The binder covers a largely helical surface of a putative shikimate kinase from Myxococcaceae, where leucine-rich stretches lie beside a loop and a scattering of polar and charged side chains.

Target sequence: MGAQTVVIAGHRAAGKTRLLPLVSKLLGRPGLDLDAELERRHGRPLRTWVAESPTTFRTAERETLGLLPQGSVVAVGGGFLSHHPEALAGHFTLVVPVTFDTYRERLMADTTRPRLRTDVSLEEELHSLFHEREAMHARVPTISLADFLRGCLAQEPD

The starting design, an 87-residue minibinder: MKTIKEEYKEPAKFFKSYVRKLEERIKKKGIKSDKLIKKLEKLLKKIENYLDEIDDDSSPDESELWEKIFDYMIEIFELMEELRKNQ

A model of the two together, with the target as the first chain:
Amino acid sequence: MGAQTVVIAGHRAAGKTRLLPLVSKLLGRPGLDLDAELERRHGRPLRTWVAESPTTFRTAERETLGLLPQGSVVAVGGGFLSHHPEALAGHFTLVVPVTFDTYRERLMADTTRPRLRTDVSLEEELHSLFHEREAMHARVPTISLADFLRGCLAQEPD
Amino acid sequence: MKTIKEEYKEPAKFFKSYVRKLEERIKKKGIKSDKLIKKLEKLLKKIENYLDEIDDDSSPDESELWEKIFDYMIEIFELMEELRKNQ
Repeated sequence: MGAQTVVIAGHRAAGKTRLLPLVSKLLGRPGLDLDAELERRHGRPLRTWVAESPTTFRTAERETLGLLPQGSVVAVGGGFLSHHPEALAGHFTLVVPVTFDTYRERLMADTTRPRLRTDVSLEEELHSLFHEREAMHARVPTISLADFLRGCLAQEPD
Repeated sequence: MKTIKEEYKEPAKFFKSYVRKLEERIKKKGIKSDKLIKKLEKLLKKIENYLDEIDDDSSPDESELWEKIFDYMIEIFELMEELRKNQ
């Protein structure tokens, strides 16, 4: 009866925002941005929430995915995979790739997100965060975008 | 394990095959869209050139290869959406 939820995951600046509406239309399912849902449901800007109460933010992040309609396409934040790998159980998870060079270039210009580590330079923070999370991403059962396309082709209705 | 060339050729080969299948579907269903066919053929040529160039490149730039793979993937998704709208 219900289709499996599709989770679009990956680093900040990987292109999840561009990809979400395309996957939503390809599959014919509602597309939801989890960060936007968190802001809507809790009436708090995420920027200040993450900075002021990171533990409550991460708890809400995990829980809210489970409240979204089954069969949706959901884009999750850049830290979701590393903080909540268990919350992906039962979902079809798509990881959007990005090289470190592109990640760095995009985020070095972006001052709108809170710093996660203020004891080092921004470049040092981005380097350590990217490689730490990349190692964690490798341990989560996910599929590549190429494999996702293969799956879509096999399931295409005639 | 995989070389850089192997890693970045594999998805391009898949994308090439996928785009060819899209073209076959359009022809089988009799969809008469010269603009869509031209977009598909242009994308096929881009991917074929990528595969030819990567073979000849003695020192491939991984960032450039990745960026091209991502762009082809996005173009495929956009063509899939256009095809769905025109059915």

All structures and binding effects here are model predictions, and experiments might show something different. Each design is made from the best one so far, called the template.

The first design carries F14I, in the binder's first helix, and here the mutation raises predicted binding. The starting binder cannot be placed on the target with confidence, whereas I14 rests against target A146 and R150. The smaller, branched side chain may fit this helix more easily than a ring. This design becomes the template.

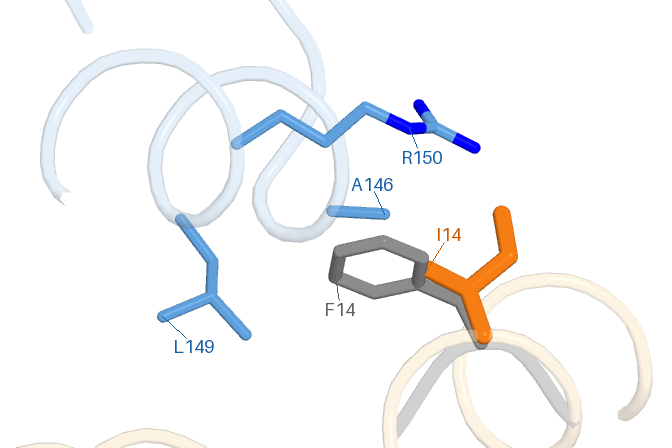
F14I beside target A146, L149 and R150, with the old side chain gray, the new one orange and target residues blue. Here and below, any dashes link polar atoms that lie close in one sampled model; some don't hold up in repeat predictions, and the text doesn't count them.

Per the model, I74A and F77W together, both in the third helix, probably do not alter affinity. Binder position 74 touches target L22 either way, while the ring at 77 keeps target L26 and trades C152 for K25. Binder E67 also gains a salt bridge to target R106. The mutations could each be neutral or could cancel out, and neither is kept.

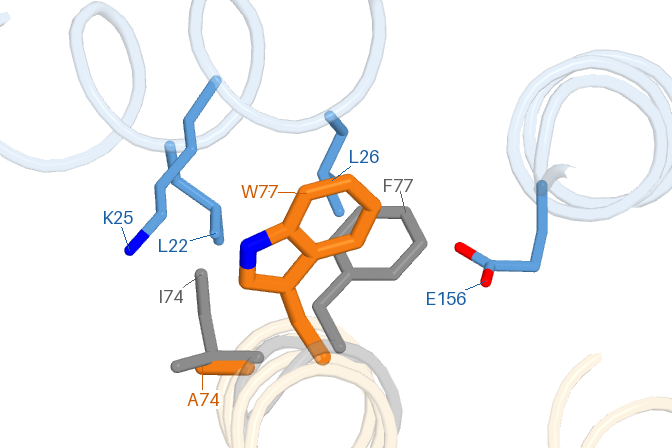
I74A and F77W near target L22, K25 and L26, with the old binder laid onto the new pose.

Next to the template, a variant with P11D and Y18M in the first helix is predicted to bind better. Binder P11 only grazes target A146, but D11 packs against it, and M18 reaches target L149 and R150 as well as the L153 that Y18 touches. The binder shifts, bringing its K21 and R25 onto target L153. Neither mutation can be credited alone, and both enter the template.

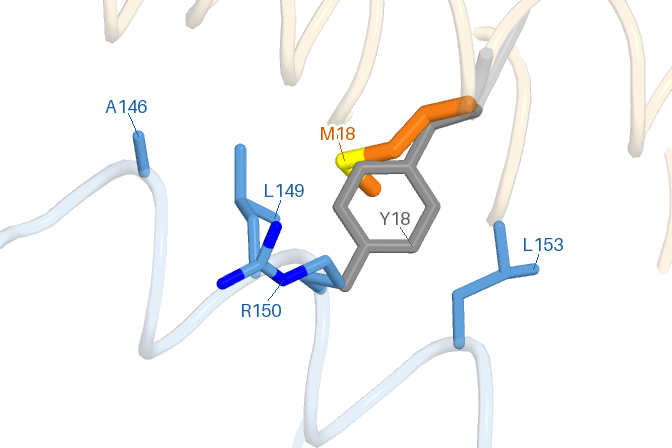
Y18M with target A146, L149, R150 and L153.

Here F77D sharply lowers predicted binding. Binder F77 sits among target L19, L22, V23, L26 and L149. In a shifted pose, D77 keeps only L22 from that group and forms a salt bridge with target K25. An ion pair at the edge apparently cannot repay the loss of a ring from the hydrophobic patch, and the template keeps F77.

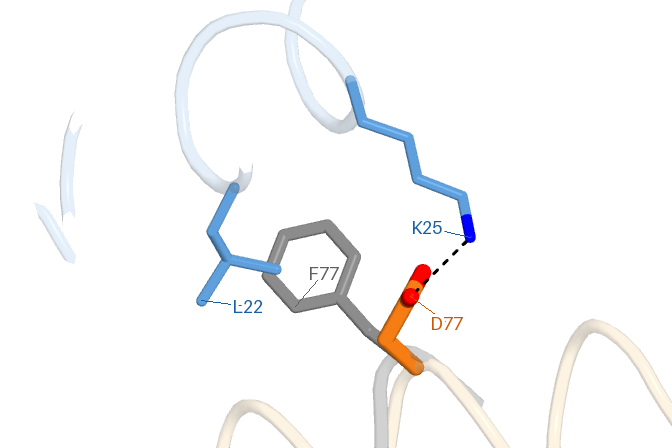
F77D with target L22 and K25, the old binder overlaid on the new pose.

Per the model, F77Y probably boosts affinity. The ring leaves target L19, L22 and V23 and lies on L26, L149 and L153. As the pose moves, binder D11 gains hydrogen bonds to target S144 and the L145 backbone, while binder M18 lets go of target R150 and L153. Unlike aspartate, tyrosine preserves aromatic packing, and its hydroxyl may favor a more exposed seat. F77Y is carried forward.

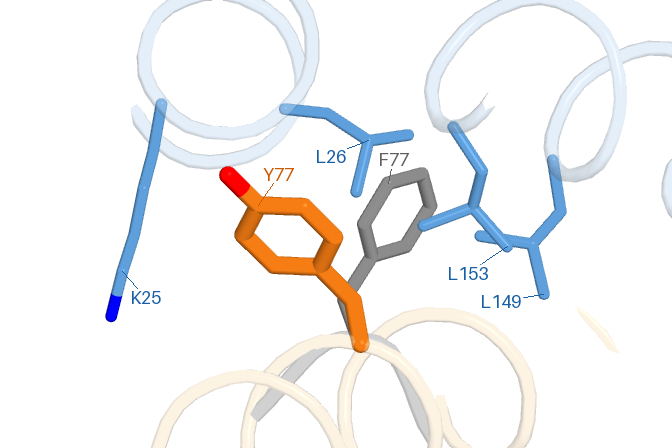
F77Y with target K25, L26, L149 and L153, the old binder overlaid on the new pose.

Next to the template, the F70Y variant is expected to bind far worse. Binder F70, in the third helix, nestles against target L19, L22, V23 and L145, whereas Y70 retains only L19. These nonpolar side chains offer a hydroxyl no hydrogen-bond partner, which may be why the substitution that helps at binder position 77 is costly here. It is dropped.

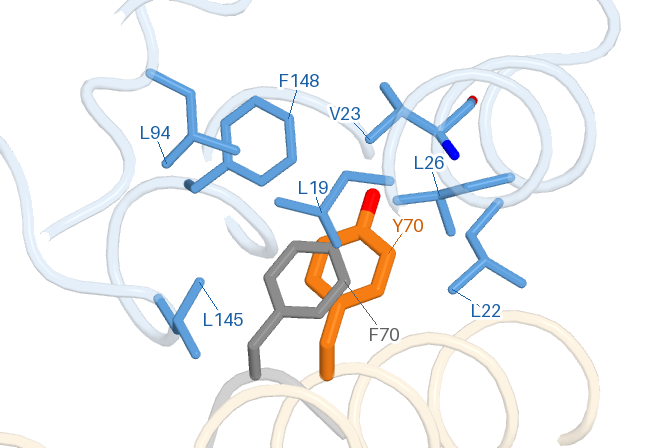
F70Y among target L19, L22, V23 and L145.

Here M80R, late in the third helix, greatly lowers modelled binding. Binder M80 lies against target L153, and R80 replaces that packing with a hydrogen bond to the same residue's backbone. Binder D11 and S63 also lose hydrogen bonds to the target backbone. Nonpolar cover for this leucine seems worth more than the new polar contact, and M80 stays.

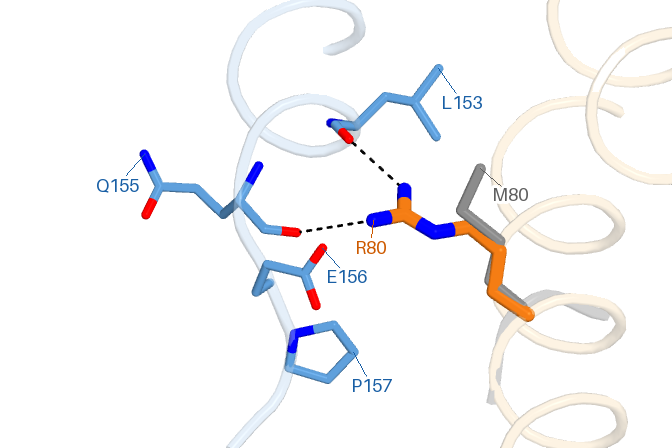
M80R near target L153, Q155 and E156, the old binder overlaid on the new pose.

Per the model, S59E, in the loop before the third helix, probably lowers affinity by a wide margin. Neither side chain holds a lasting contact with the target, but nearby binder D61 loses its hydrogen bonds to target T99 and T102. Another negative charge may distort this already acidic loop. The template is unchanged.

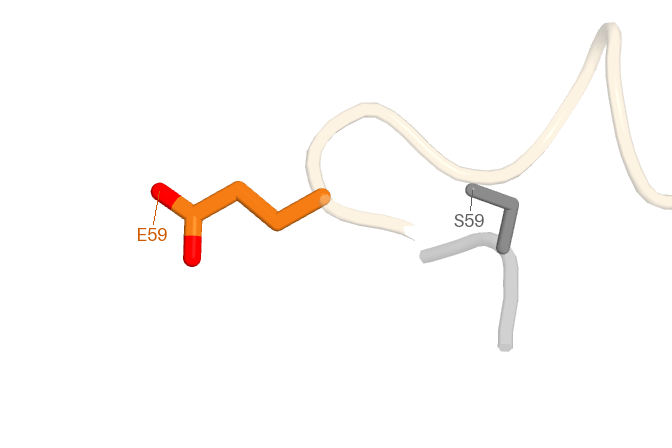
S59E, with the old binder laid onto the new pose and no target residue near enough to draw.

Next to the template, the L40A variant is predicted to bind much more weakly. This second-helix position makes no stable contact with the target before or after, so direct contacts do not explain the result. Binder D11 does lose packing on target S144 and L145, perhaps because the leucine helps hold the binder's helices in place. L40 is retained.

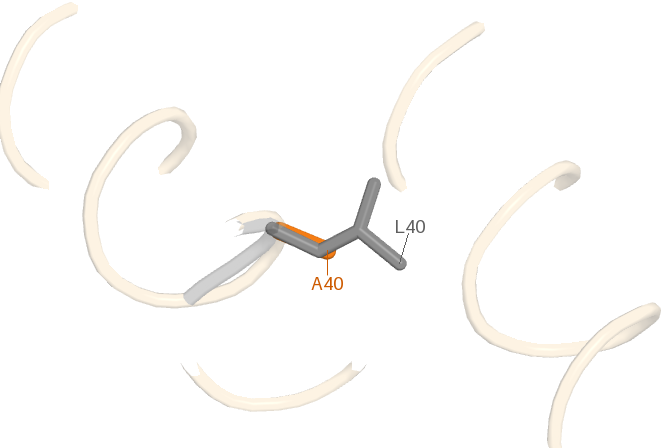
L40A, with the old binder overlaid on the new pose and no target residue within drawing range.

Here E67M, in the third helix, lowers computed binding steeply. Binder E67 pairs with target R106, while M67 gives up that salt bridge to lean on target L19. Binder S63 also loses a hydrogen bond to target T99. Extra hydrophobic contact appears a poor substitute for a charge pair that may help align the helix, and the mutation is discarded.

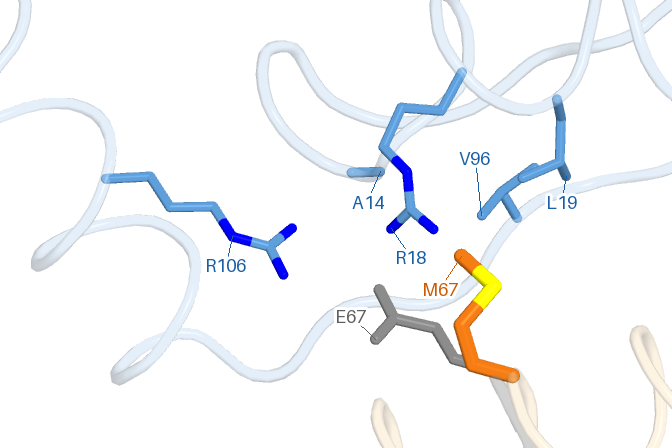
E67M with target R18, L19, V96 and R106.

Per the model, F70L probably leaves affinity about the same. Binder L70 keeps target L145 and exchanges L19, L22 and V23 for R18, while binder M73 picks up target L22 and binder D11 loses hydrogen bonds to the target backbone. Taken with F70Y, this suggests that the site accepts a smaller nonpolar group more readily than an added hydroxyl. The template keeps F70.

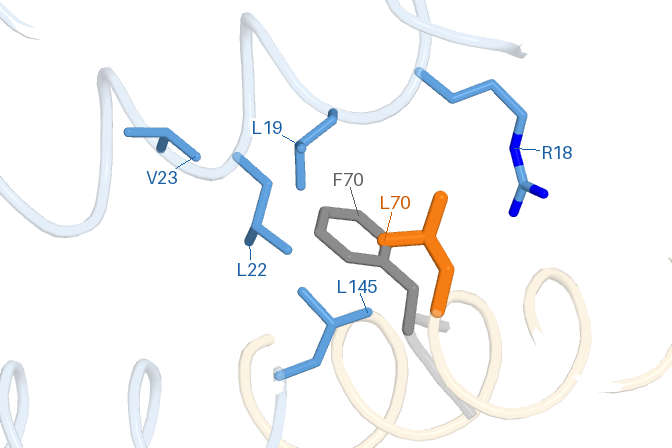
F70L with target R18, L19, L22, V23 and L145.

Next to the template, the M18I variant binds far worse in the prediction. Binder M18 rests on target L149, but I18 meets R150 and L153 instead. The pose changes, and binder D11 loses its hold on target L145. Isoleucine branches close to the backbone, unlike either methionine or the original tyrosine, and may force the first helix to sit differently. M18 remains.

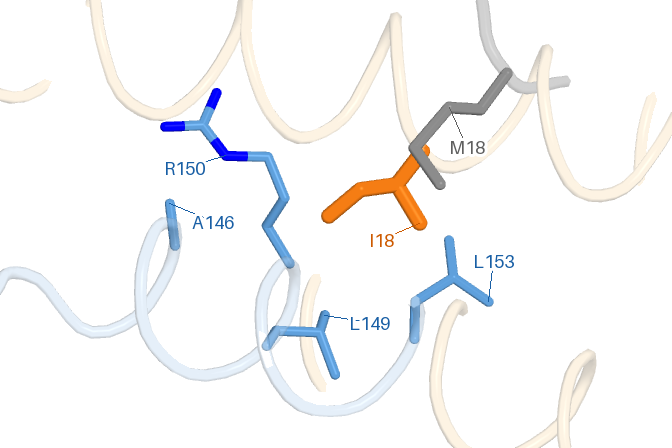
M18I beside target A146, L149, R150 and L153.

Here E62F, at the start of the third helix, greatly reduces predicted binding. Binder E62 only brushes target T99, whereas F62 packs against P97 and T99. However, binder D61 loses its hydrogen bond to target T99, and binder M18 comes off target L149. The bulky ring may win its contacts by displacing more useful ones, and it is not adopted.

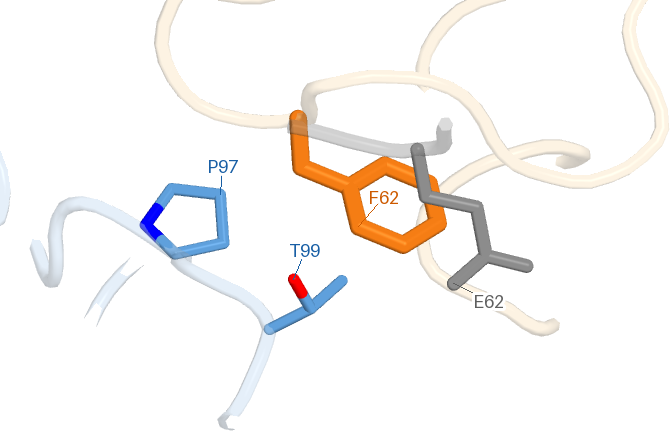
E62F next to target P97 and T99.

Per the model, the loop mutation D61T probably causes a large drop in affinity. Binder D61 hydrogen-bonds to target T99 and T102, but T61 finds no lasting partner, and binder S63 loses its own hydrogen bonds to target T99. The carboxylate likely anchors this polar network in a way that a neutral hydroxyl cannot. D61 stays.

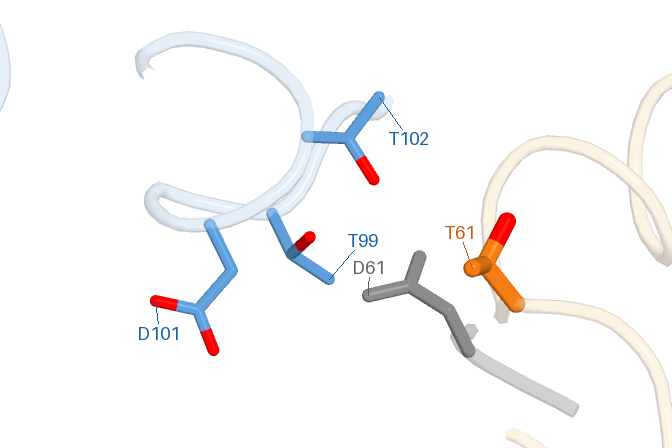
D61T with target T99, D101 and T102.

Next to the template, the W66F variant is expected to bind about equally well. In the third helix, the smaller ring still covers target L19, V96 and P97, although it no longer reaches L145. A phenyl ring seems to supply most of the useful packing. With no clear gain, the template keeps W66.

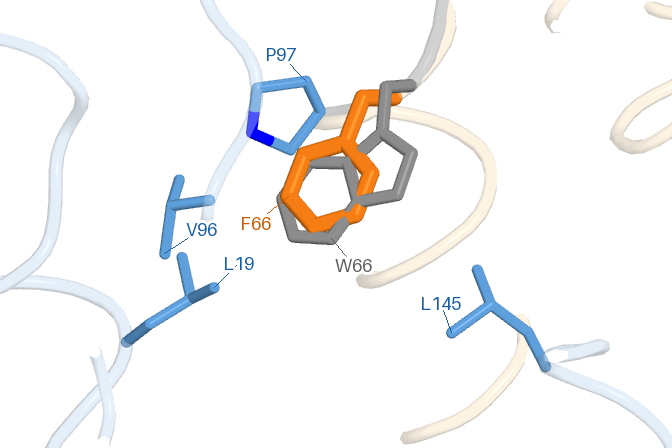
W66F among target L19, V96, P97 and L145.

Here M73Y severely lowers modelled binding. Binder M73, midway along the third helix, fits among target L26, L145, F148 and L149, while the tyrosine variant has no reliable placement on the target. There are thus no new contacts to interpret, though a rigid ring with a polar tip plausibly fits badly where a flexible, nonpolar chain can settle. The mutation is rejected.

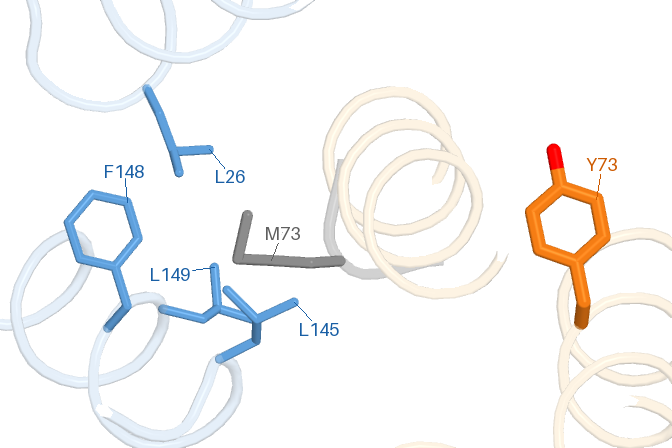
M73Y with target L26, L145, F148 and L149, the variant laid onto the earlier design's pose.

The best design overall carries P11D, F14I, Y18M and F77Y. It is predicted to bind far better than the start, and its interface is modelled with confidence.

Its sequence: MKTIKEEYKEDAKIFKSMVRKLEERIKKKGIKSDKLIKKLEKLLKKIENYLDEIDDDSSPDESELWEKIFDYMIEIYELMEELRKNQ

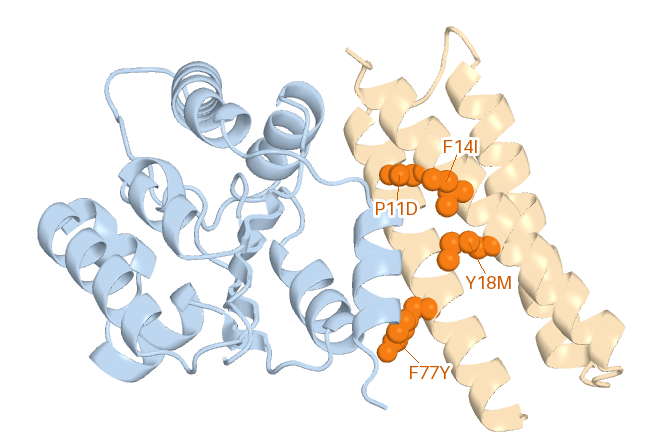
The whole final complex, with the target pale blue, the binder pale orange and side chains that differ from the start as orange spheres.

The predictions favor a binder that lays a nonpolar helical face across the target's leucine-rich patch. Binder W66, F70, M73, I74, Y77 and M80 supply most of that face, with I14, F15 and M18 adding cover around target A146 and L149. On the binder, position 66 takes tryptophan or phenylalanine, 70 takes phenylalanine or leucine, and 77 favors an aromatic ring, with tyrosine ahead of phenylalanine. Methionine is preferred to isoleucine at 18, to tyrosine at 73 and to arginine at 80.

Around that patch, the predictions favor well-matched polar partners: binder D11 with target S144 and the adjoining backbone, binder D61 and S63 with target T99 and T102, and binder E67 with target R106. Binder D71, E78 and R84 add salt bridges to target R18, K25 and E156 respectively, though no mutation tests them. The changes to avoid in the binder are an acid at 77, a hydroxyl on the ring at 70, a bulky ring at 62, and loss of the carboxylate at 61 or 67. Binder L40 and S59 are also best preserved, since mutating them can sharply weaken predicted binding even from outside the interface.